# Mutating an antibody Fv against 5-hydroxyisourate hydrolase

The target is 5-hydroxyisourate hydrolase from Salmonella dublin.

Target sequence: AGNNILSVHILDQQTGKPAPGVEVVLEQKKDNGWTQLNTGHTDQDGRIKALWPEKAAAPGDYRVIFKTGQYFESKKLDTFFPEIPVEFHISKTNEHYHVPLLLSQYGYSTYRGS

Starting Fv, numbered sequentially along each chain: VH: QVQLQQSGPRLVRPSQTLSLTCAISGDSISNEDSYWSWIRQSPSRGLEWLGRTFYFFMWSNDYAVSVKSRITVNPDTSRNQFTLQLNSVTPEDTALYYCARRYDDYDGESGYYLDYWGQGTLVTVSS VL: QSALTQPASVSGSPGQSITISCTGTSSDLISSNYLNWYQQHPDKAPKVLLYEVSKRASGVSSRFSGSKSGNTASLTISGLQAEDQADYHCSSIAGDEAYVFGGGTKLTVL

Structure prediction before any mutation:
């Protein structure tokens, strides 16, 4: 119910509104690359509330890939970024991790949210 | 515990601006998980959402189409409150006005509903 | 005109079950993510009962349940009690409106 480990949130800087319908892919770092754990699409408020799959979390390195190229293409806009990967580390598996993204065609900002 | 306390005049003349204030305790107006709305209620239209303000990287507003040309919702971070301004009012704007919060935590315990409401302010627009 | 239609009034006797309907102009309005029910007693602000069609808000009795079929959501109150006498509103999200509300249903407990 309310104990999912990972959420994301996207603001489209050009519109000043949350960005709905953006695909976000969760991957786990392995010895020779990355393994996909889950995917989802942002809701009307630009959020995916529960991106972590029904699987126990382990400490380690992970990334979310914001498929923002597809998003801008659907709006008939160019972008510098085909997609935006954000790598982060999980050390405590009983915490919530939130990855907000401020998105524009040619720039972005992120931080560990609360 | 979150509380929303409303204030403002209860009688407004036609063509003037209706102004109401909603003071927040137990939460911050700048909380990125909170959305701050004004809603009104009348016998003829029932509950009617008017607009909201919220902060996520920057301040944003959404306004209902029916009032979009006349409404402004402003945050006041120094006083932890937000205001409604509705210009050029007519008797059709007579209603009970509420402010309300939506809280959307990232752990999935919340929904797309208004969880805390102000006490309501009956505003009459009359000569 | 509201995009969500409710009956103006319903009535029931203590102990009965009653159902209040909320019909949208499209099935998108009756989506499992956005359809809520509020209870409003006289001179009080609305209070959420159900969200996401059928999930009960914290502290809400299991006598309140929700369902949907096609373009219609339903609120069912079982074991009707005098304190259930109130107005009931459904709400959803429509296009660029953050909230749309049904016209409300006055429940009278006889």
């Amino acid at each position: 119910a309310g104990n999912n480990i990972l959420s994301v949130h996207i603001l489209d800087q050009q519109t000043g509104k949350p960005a709905p319908g953006v695909e976000v892919v969760l991957e786990q770092k392995k010895d020779n690359g990355w393994t996909q754990l889950n995917t989802g699409h942002t809701d009307q408020d630009g959020r995916i509330k529960a991106l972590w799959p029904e699987k126990a979390a382990a400490p380690g390195d992970y990334r979310v890939i914001f498929k923002t190229g597809q998003y801008f293409e659907s709006k008939k806009l160019d972008t510098f970024f085909p997609e935006i990967p954000v790598e982060f580390h999980i050390s405590k598996t009983n915490e919530h991790y939130h990855v907000p993204l401020l998105l524009s065609q040619y720039g972005y900002s992120t931080y560990r949210g609360s | 515990q979150v509380q929303l306390q409303q204030s403002g005049p209860r009688l407004v003349r036609p063509s003037q601006t209706l102004s109401l204030t909603c003071a927040i305790s137990g939460d911050s107006i700048s909380n990125e998980d909170s959305y701050w709305s004004w809603i009104r209620q009348s016998p003829s239209r029932g509950l009617e959402w008017l607009g909201r303000t919220f902060y996520f990287f920057m301040w944003s507003n959404d306004y209902a189409v029916s009032v979009k040309s006349r409404i402004t919702v402003n945050p006041d971070t120094s006083r932890n409150q937000f205001t409604l301004q509705l210009n050029s009012v007519t008797p059709e704007d007579t209603a009970l006005y509420y402010c309300a919060r939506r809280y959307d935590d990232y752990d999935g315990e919340s929904g797309y509903y208004l969880d805390y409401w102000g006490q309501g302010t009956l505003v009459t627009v009359s000569s | 005109q509201s995009a969500l239609t409710q009956p103006a009034s319903v009535s029931g006797s203590p102990g009965q079950s009653i159902t209040i309907s909320c019909t949208g102009t499209s099935s998108d309005l009756i989506s499992s993510n956005y359809l809520n029910w509020y209870q409003q007693h006289p001179d009080k602000a609305p209070k959420v009962l159900l969200y996401e069609v059928s999930k009960r808000a914290s502290g809400v009795s299991s006598r309140f349940s929700g369902s949907k079929s096609g373009n219609t959501a339903s609120l069912t109150i079982s074991g009707l009690q005098a304190e259930d006498q109130a107005d009931y509103h459904c709400s959803s999200i429509a296009g660029d409106e953050a909230y749309v509300f049904g016209g409300g249903t006055k429940l009278t407990v006889l």

Every structure and binding outcome here comes from prediction, not measurement.

## Heavy Phe56→Leu and Phe57→Ile

Predicted binding stays as poor as at the start. With either aromatic or aliphatic side chains at these CDR-H2 positions, the Fv has no reliable placement on the target.

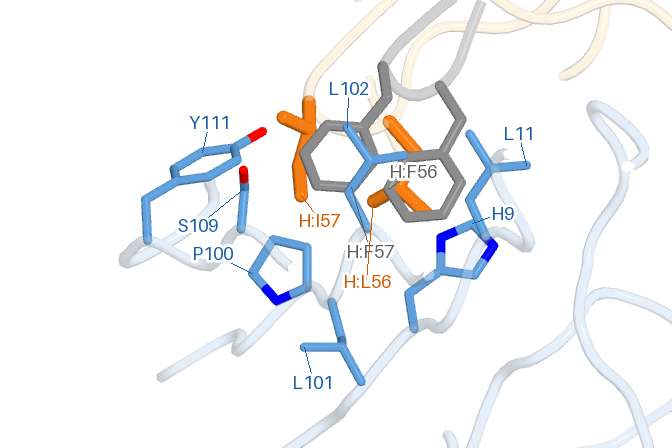
Heavy Phe56→Leu and Phe57→Ile near target Leu11, Pro100 and Leu102, with old side chains gray, new ones orange and target residues blue. Throughout, dashed lines are the polar contacts of just the one model drawn; the description keeps to bonds found in a majority of the models.

## Heavy Phe56→His and Asp105→Glu

This candidate is no more likely to bind, by the model. A more polar ring in CDR-H2 and a longer acid in CDR-H3 leave the interface undefined.

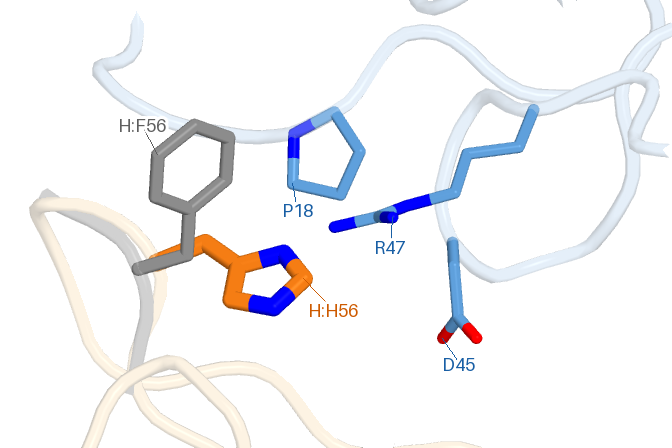
Heavy Phe56→His near target Pro18, Asp45 and Arg47, with the old binder overlaid on the new pose.

## Heavy Met58→Trp, Asp105→Glu and Gly111→Trp; light Ile93→Asn

Again there is no predicted gain. The tryptophans add bulk and CDR-L3 becomes more polar, but no convincing complex emerges.

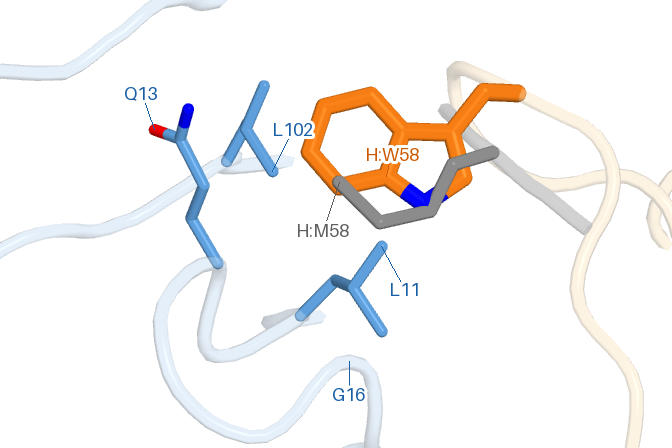
Heavy Met58→Trp near target Leu11, Gln13 and Leu102.

## Heavy Asp107→Tyr and Ser110→Tyr

The modelled interaction remains equally poor. Tyrosines often serve antibody interfaces well, yet these CDR-H3 additions settle no binding mode. The starting Fv remains the running best.

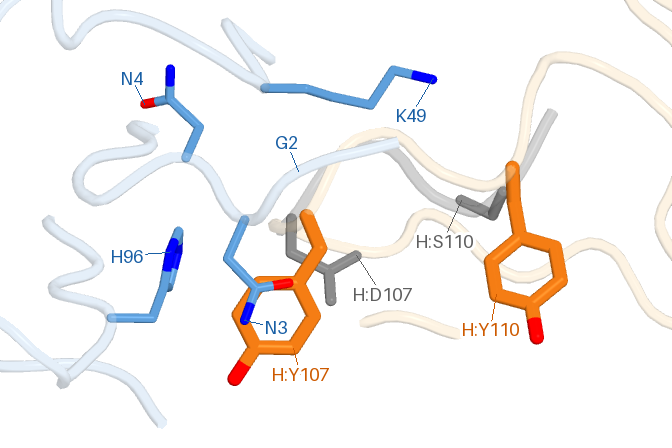
Heavy Asp107→Tyr and Ser110→Tyr near target Asn3, Lys49 and His96.

## Heavy Arg102→Lys; light Ile93→Val

The pair brings a large predicted gain and becomes the running best. The Fv now has a defined placement: heavy Lys102 in CDR-H3 forms a salt bridge with target Asp45, and light Val93 in CDR-L3 rests against target Gln44. Both mutations trim a side chain while keeping its character, which may ease the fit, but neither can be credited alone.

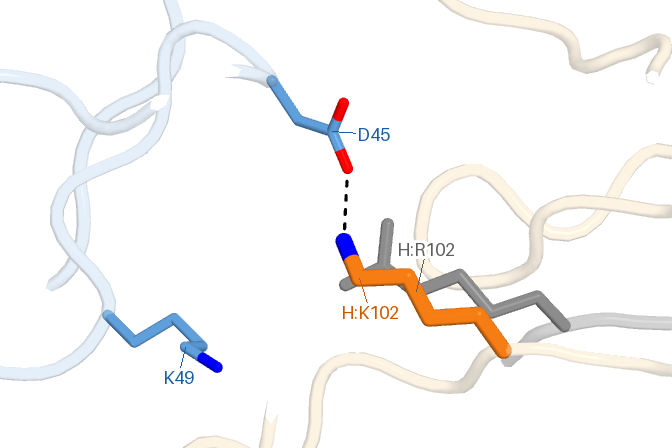
Heavy Arg102→Lys near target Asp45 and Lys49.

## Heavy Asp104→Gln; light Val93→His

Predicted binding hardly changes, so the running best stands. Heavy Gln104 still lies against target Arg47 and Lys49, but gives up the aspartate's salt bridges to them. It also removes a negative charge beside target Asp45, which may compensate. Light His93 keeps the contact with target Gln44 and adds a hydrogen bond.

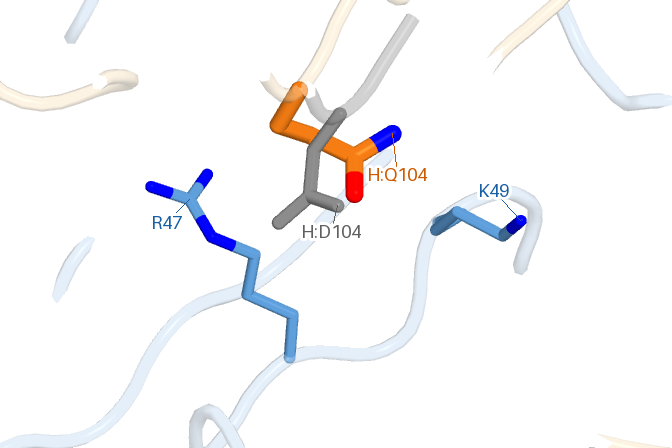
Heavy Asp104→Gln near target Arg47 and Lys49.

## Heavy Tyr35→His and Tyr106→Gln

These mutations are predicted to impair binding and are dropped. In the running best, heavy Tyr35 in CDR-H1 meets target Asp45, and heavy Tyr106 in CDR-H3 meets target His96. With smaller polar replacements the placement becomes uncertain, perhaps because one or both broad rings support it.

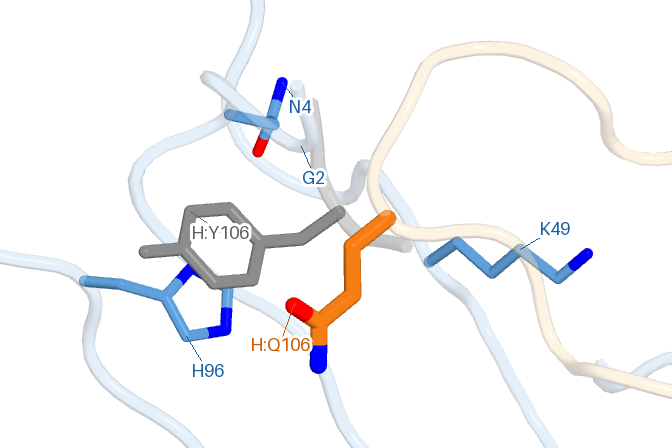
Heavy Tyr106→Gln near target Asn4, Lys49 and His96.

## Heavy Asp33→Tyr and Phe56→Leu

The modelled interaction gets much weaker, leaving no dependable complex. In the running best, heavy Asp33 in CDR-H1 pairs with target Arg47, while heavy Phe56 covers target His9, Ile10, Leu11 and Pro100. Leucine may not fill that largely nonpolar patch, although the lost charge could also matter.

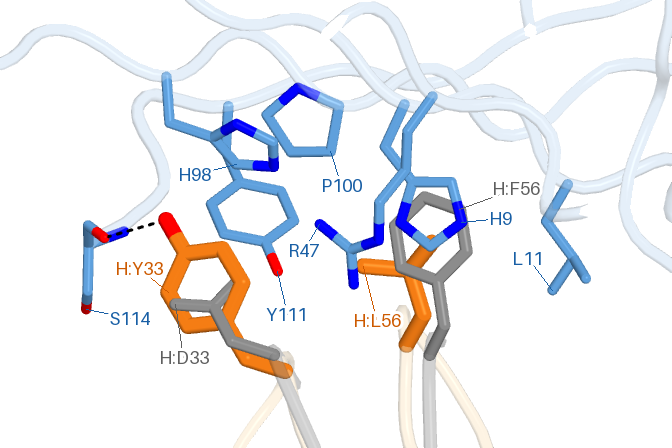
Heavy Phe56→Leu and Asp33→Tyr near target Leu11, Arg47 and Pro100.

## Heavy Tyr103→Leu; light Leu29→Val

This candidate is about as likely to bind, by the model, and is not kept. Neither position touches the target consistently, before or after. Elsewhere, CDR-H3 gains hydrogen bonds to target His98 and Asn3 but loses its salt bridge to target Lys49.

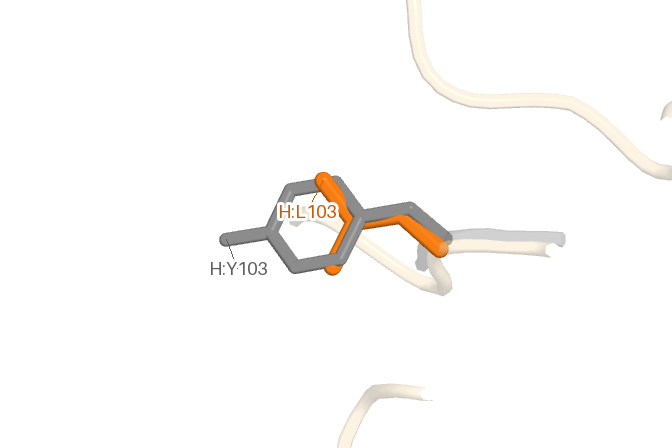
Heavy Tyr103→Leu, with no target residue near enough to draw.

## Heavy Phe57→Trp; light Gly95→Tyr

A large predicted loss follows, and the Fv no longer docks reliably. Heavy Phe57 normally nestles among target Leu11, Pro100, Leu101, Leu102 and Tyr111, while light Gly95 only grazes target Gln44. Either larger ring might crowd the interface; tryptophan does not necessarily fit where phenylalanine does.

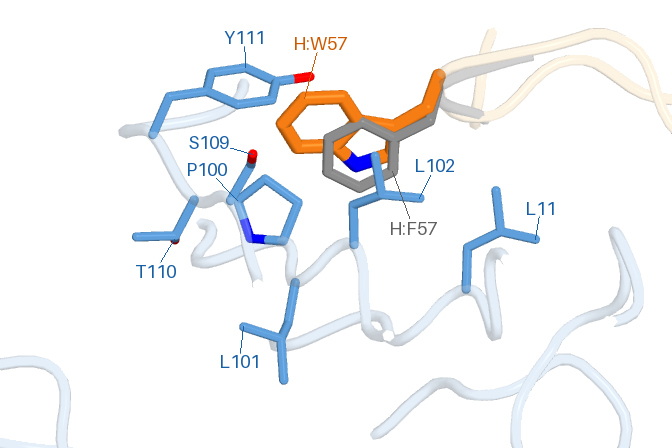
Heavy Phe57→Trp near target Leu11, Pro100, Leu102 and Tyr111.

## Heavy Asp33→Tyr, Met58→Phe, Tyr103→Asp and Asp104→Ser

By the model, this candidate is far less likely to bind. It removes both acids that pair with target Arg47, one of which also reaches target Lys49, and replaces the flexible methionine against target Leu11 with a rigid ring. Without a trustworthy new structure, the cause stays unresolved.

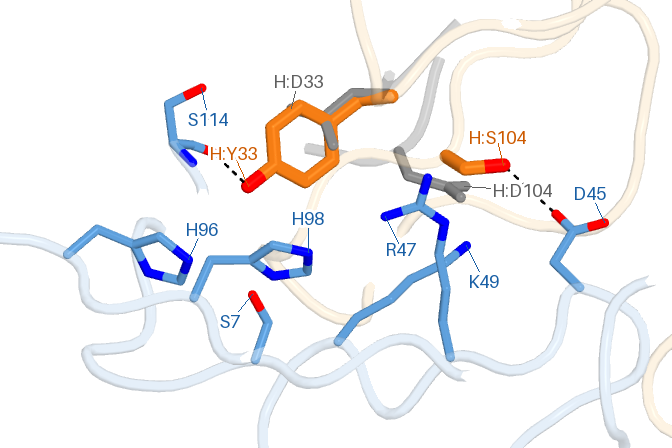
Heavy Asp104→Ser and Asp33→Tyr near target Asp45, Arg47 and Lys49.

## Heavy Asp33→Tyr and Asp105→Gln; light Val93→Tyr and Gly95→Lys

The combination is predicted to improve binding, and all four mutations enter the running best. Heavy Tyr33 exchanges the salt bridge to target Arg47 for contact with target His98 and a hydrogen bond to the backbone of target Ser114. Heavy position 105 still only brushes target Lys49.

Light Tyr93 packs against and hydrogen-bonds to target Asp45, while light Lys95 takes over contact with target Gln44, adding a backbone hydrogen bond. Heavy Tyr112 shifts from target Asp45 to Asp43 and Lys49. Richer hydrogen bonding on this polar surface may explain the gain.

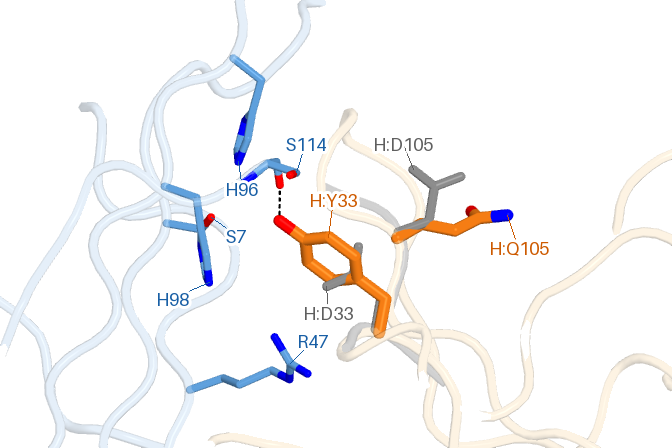
Heavy Asp33→Tyr and Asp105→Gln near target Arg47, His98 and Ser114.

## Heavy Tyr33→Asp; light Ser32→Gly

The modelled interaction holds about level, and the running best is unchanged. Heavy Asp33 recovers its salt bridge with target Arg47 in place of the tyrosine's contacts, and light position 32 makes no lasting contact either way. Heavy position 33 thus appears to accept both residues, suggesting that the earlier outcomes involving Asp33→Tyr owe more to its companion mutations.

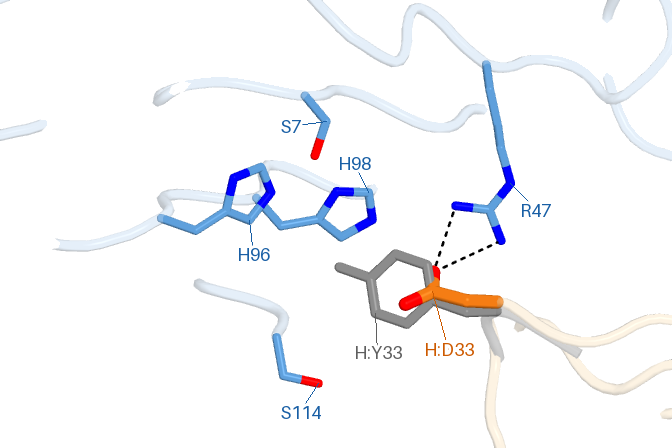
Heavy Tyr33→Asp near target Arg47, His98 and Ser114.

## Heavy Arg52→His and Phe56→Ser

Predicted binding falls sharply, and the placement becomes unreliable. Histidine, shorter and mostly neutral, is unlikely to reproduce the salt bridge from heavy Arg52 to target Asp45. Serine offers little to the nonpolar surface around target Leu11 and Pro100. Either loss could be responsible.

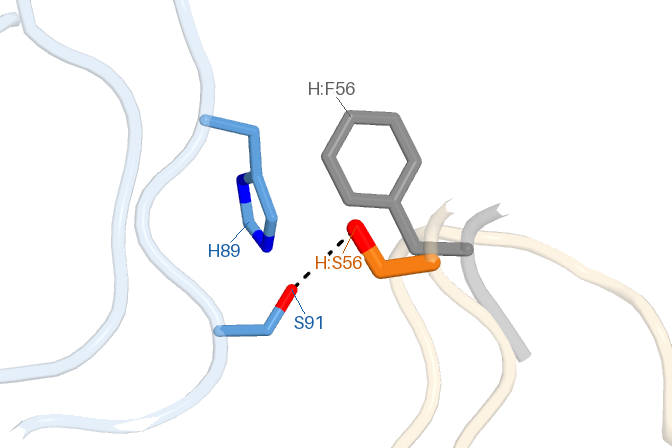
Heavy Phe56→Ser near target His89 and Ser91, with the old binder overlaid on the new pose.

## Heavy Phe57→Tyr and Asp104→Glu

The modelled interaction gets weaker, although both mutations are conservative. Heavy Tyr57 keeps target Leu11 and Leu102 but loses Pro100, Leu101 and Tyr111, possibly because its hydroxyl suits that patch poorly. Heavy Glu104 loses the salt bridges to target Arg47 and Lys49 and sits near target Asp43 as well as Asp45, so its extra length may misplace the charge.

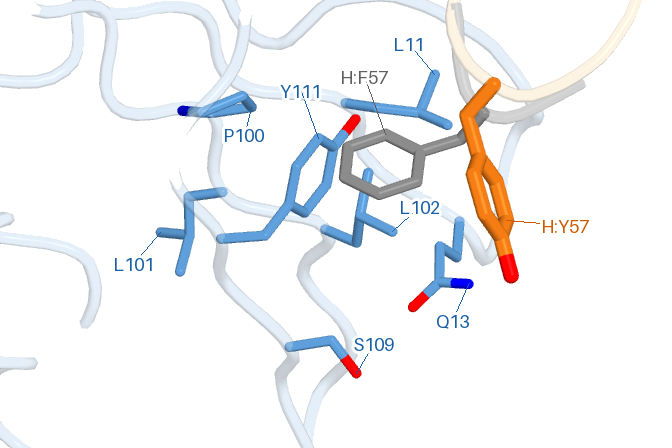
Heavy Phe57→Tyr near target Leu11, Pro100, Leu102 and Tyr111.

## Heavy Phe54→Tyr, Asn61→Glu and Tyr106→Asn; light Tyr93→Ser

This set gives a predicted loss. Heavy positions 54 and 61 keep their respective contacts with target Pro18 and Lys17. Heavy Asn106 leaves target His96 and hydrogen-bonds to target Arg47 and His98. Light Ser93 bonds to target Gln44 instead of Asp45, and heavy Tyr112 releases target Asp43 and Lys49. The new hydrogen bonds apparently cannot repay the lost aromatic packing.

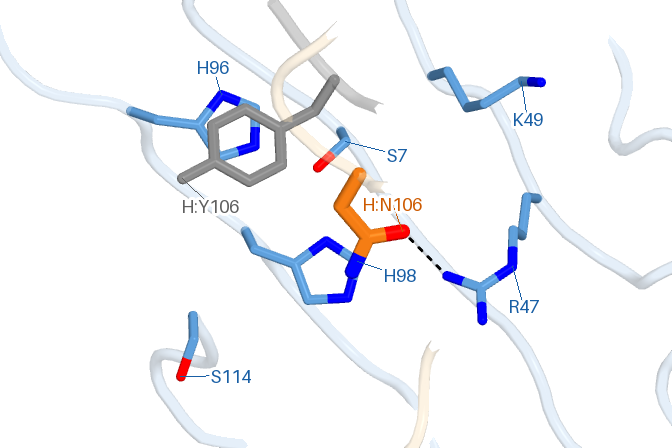
Heavy Tyr106→Asn near target Arg47, His96 and His98.

## Heavy Phe56→Asn and Phe57→Lys

Binding is predicted to suffer greatly, with no credible placement remaining. An amide and a charged amine replace the rings covering target Leu11, Pro100 and their neighbors. Such groups are costly to bury, and since nothing else is mutated, this is the clearest sign that the phenylalanine pair anchors the interface.

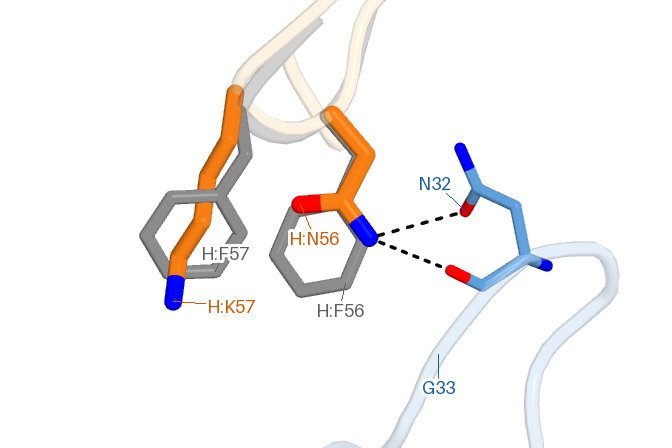
Heavy Phe56→Asn and Phe57→Lys near target Asn32 and Gly33, with the old binder overlaid on the new pose.

## Light Tyr34→Leu and Lys95→Ser

The modelled interaction gets stronger, making this the running best. In CDR-L1, light Tyr34 only skims target Asp43 and Gln44, whereas leucine settles against Gln44. Light Ser95 keeps contact with that glutamine without the lysine's backbone hydrogen bond. Smaller side chains may fit better here, though the contacts explain the gain only partly.

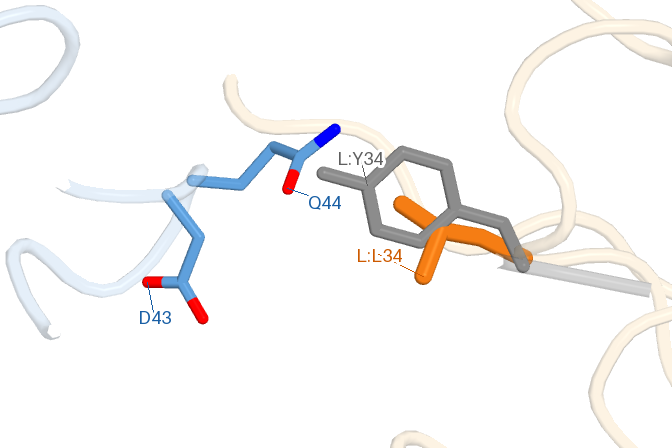
Light Tyr34→Leu near target Asp43 and Gln44.

## Heavy Asp104→Ser; light Leu34→Tyr

The model makes this candidate less likely to bind, and it is set aside. Heavy Ser104 trades salt bridges with target Arg47 and Lys49 for a hydrogen bond to target Asp45, while light Tyr34 bonds to the backbone of target Gln44. Since heavy Gln104 appears tolerated, lost charge may not be the whole explanation. Heavy Arg52 also loses its bridge to target Asp45, and heavy Phe54 and Phe57 lose target Pro18 and Leu11, respectively.

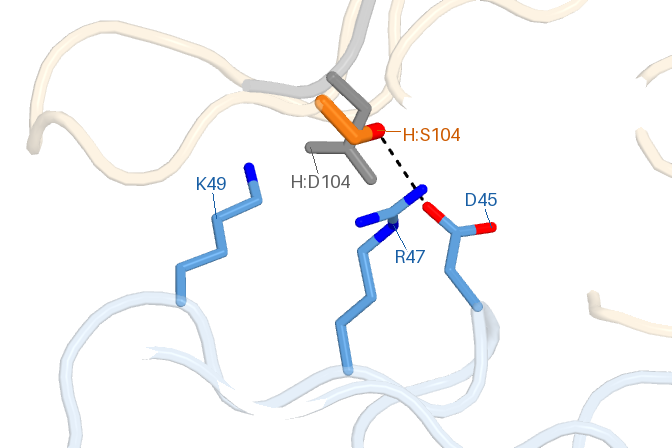
Heavy Asp104→Ser near target Asp45, Arg47 and Lys49.

## The final design

The overall best carries heavy Asp33→Tyr, Arg102→Lys and Asp105→Gln with light Tyr34→Leu, Ile93→Tyr and Gly95→Ser. Its predicted binding is far better than at the start, though confidence in the interface is moderate.

Final Fv: VH: QVQLQQSGPRLVRPSQTLSLTCAISGDSISNEYSYWSWIRQSPSRGLEWLGRTFYFFMWSNDYAVSVKSRITVNPDTSRNQFTLQLNSVTPEDTALYYCARKYDQYDGESGYYLDYWGQGTLVTVSS VL: QSALTQPASVSGSPGQSITISCTGTSSDLISSNLLNWYQQHPDKAPKVLLYEVSKRASGVSSRFSGSKSGNTASLTISGLQAEDQADYHCSSYASDEAYVFGGGTKLTVL

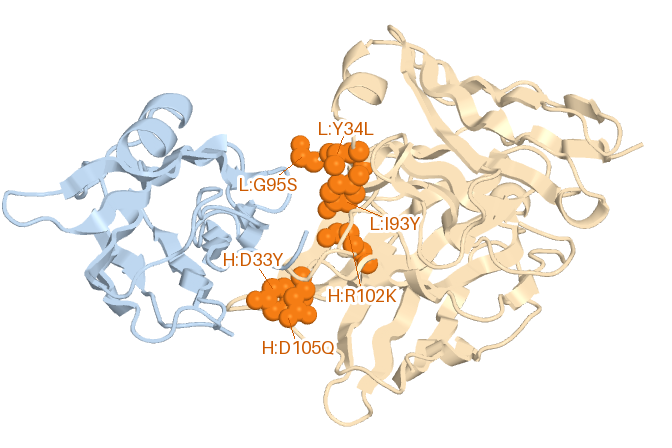
The whole final complex, with the target pale blue, the binder pale orange and side chains that differ from the start as orange spheres.

## What this target wants from a binder

The predictions favor phenylalanines at heavy 56 and 57, covering the hydrophobic strand surface around target Leu11, Pro100 and Leu102. They also favor complementary charges: heavy Arg52 and Lys102 against target Asp45, and heavy Asp104 against target Arg47 and Lys49, although glutamine may serve there.

Tyrosines at heavy 35, 106 and 112 and light 93 supply packing or hydrogen bonds on the polar surface, while light Leu34 and Ser95 together suit target Gln44. Heavy 33 appears to take either aspartate or tyrosine.

The predictions argue most directly against polar or charged replacements for the phenylalanine pair. On evidence from combined mutations, they also discourage resizing those rings, removing heavy Arg52, shrinking the contacting tyrosines, and placing glutamate or serine at heavy 104.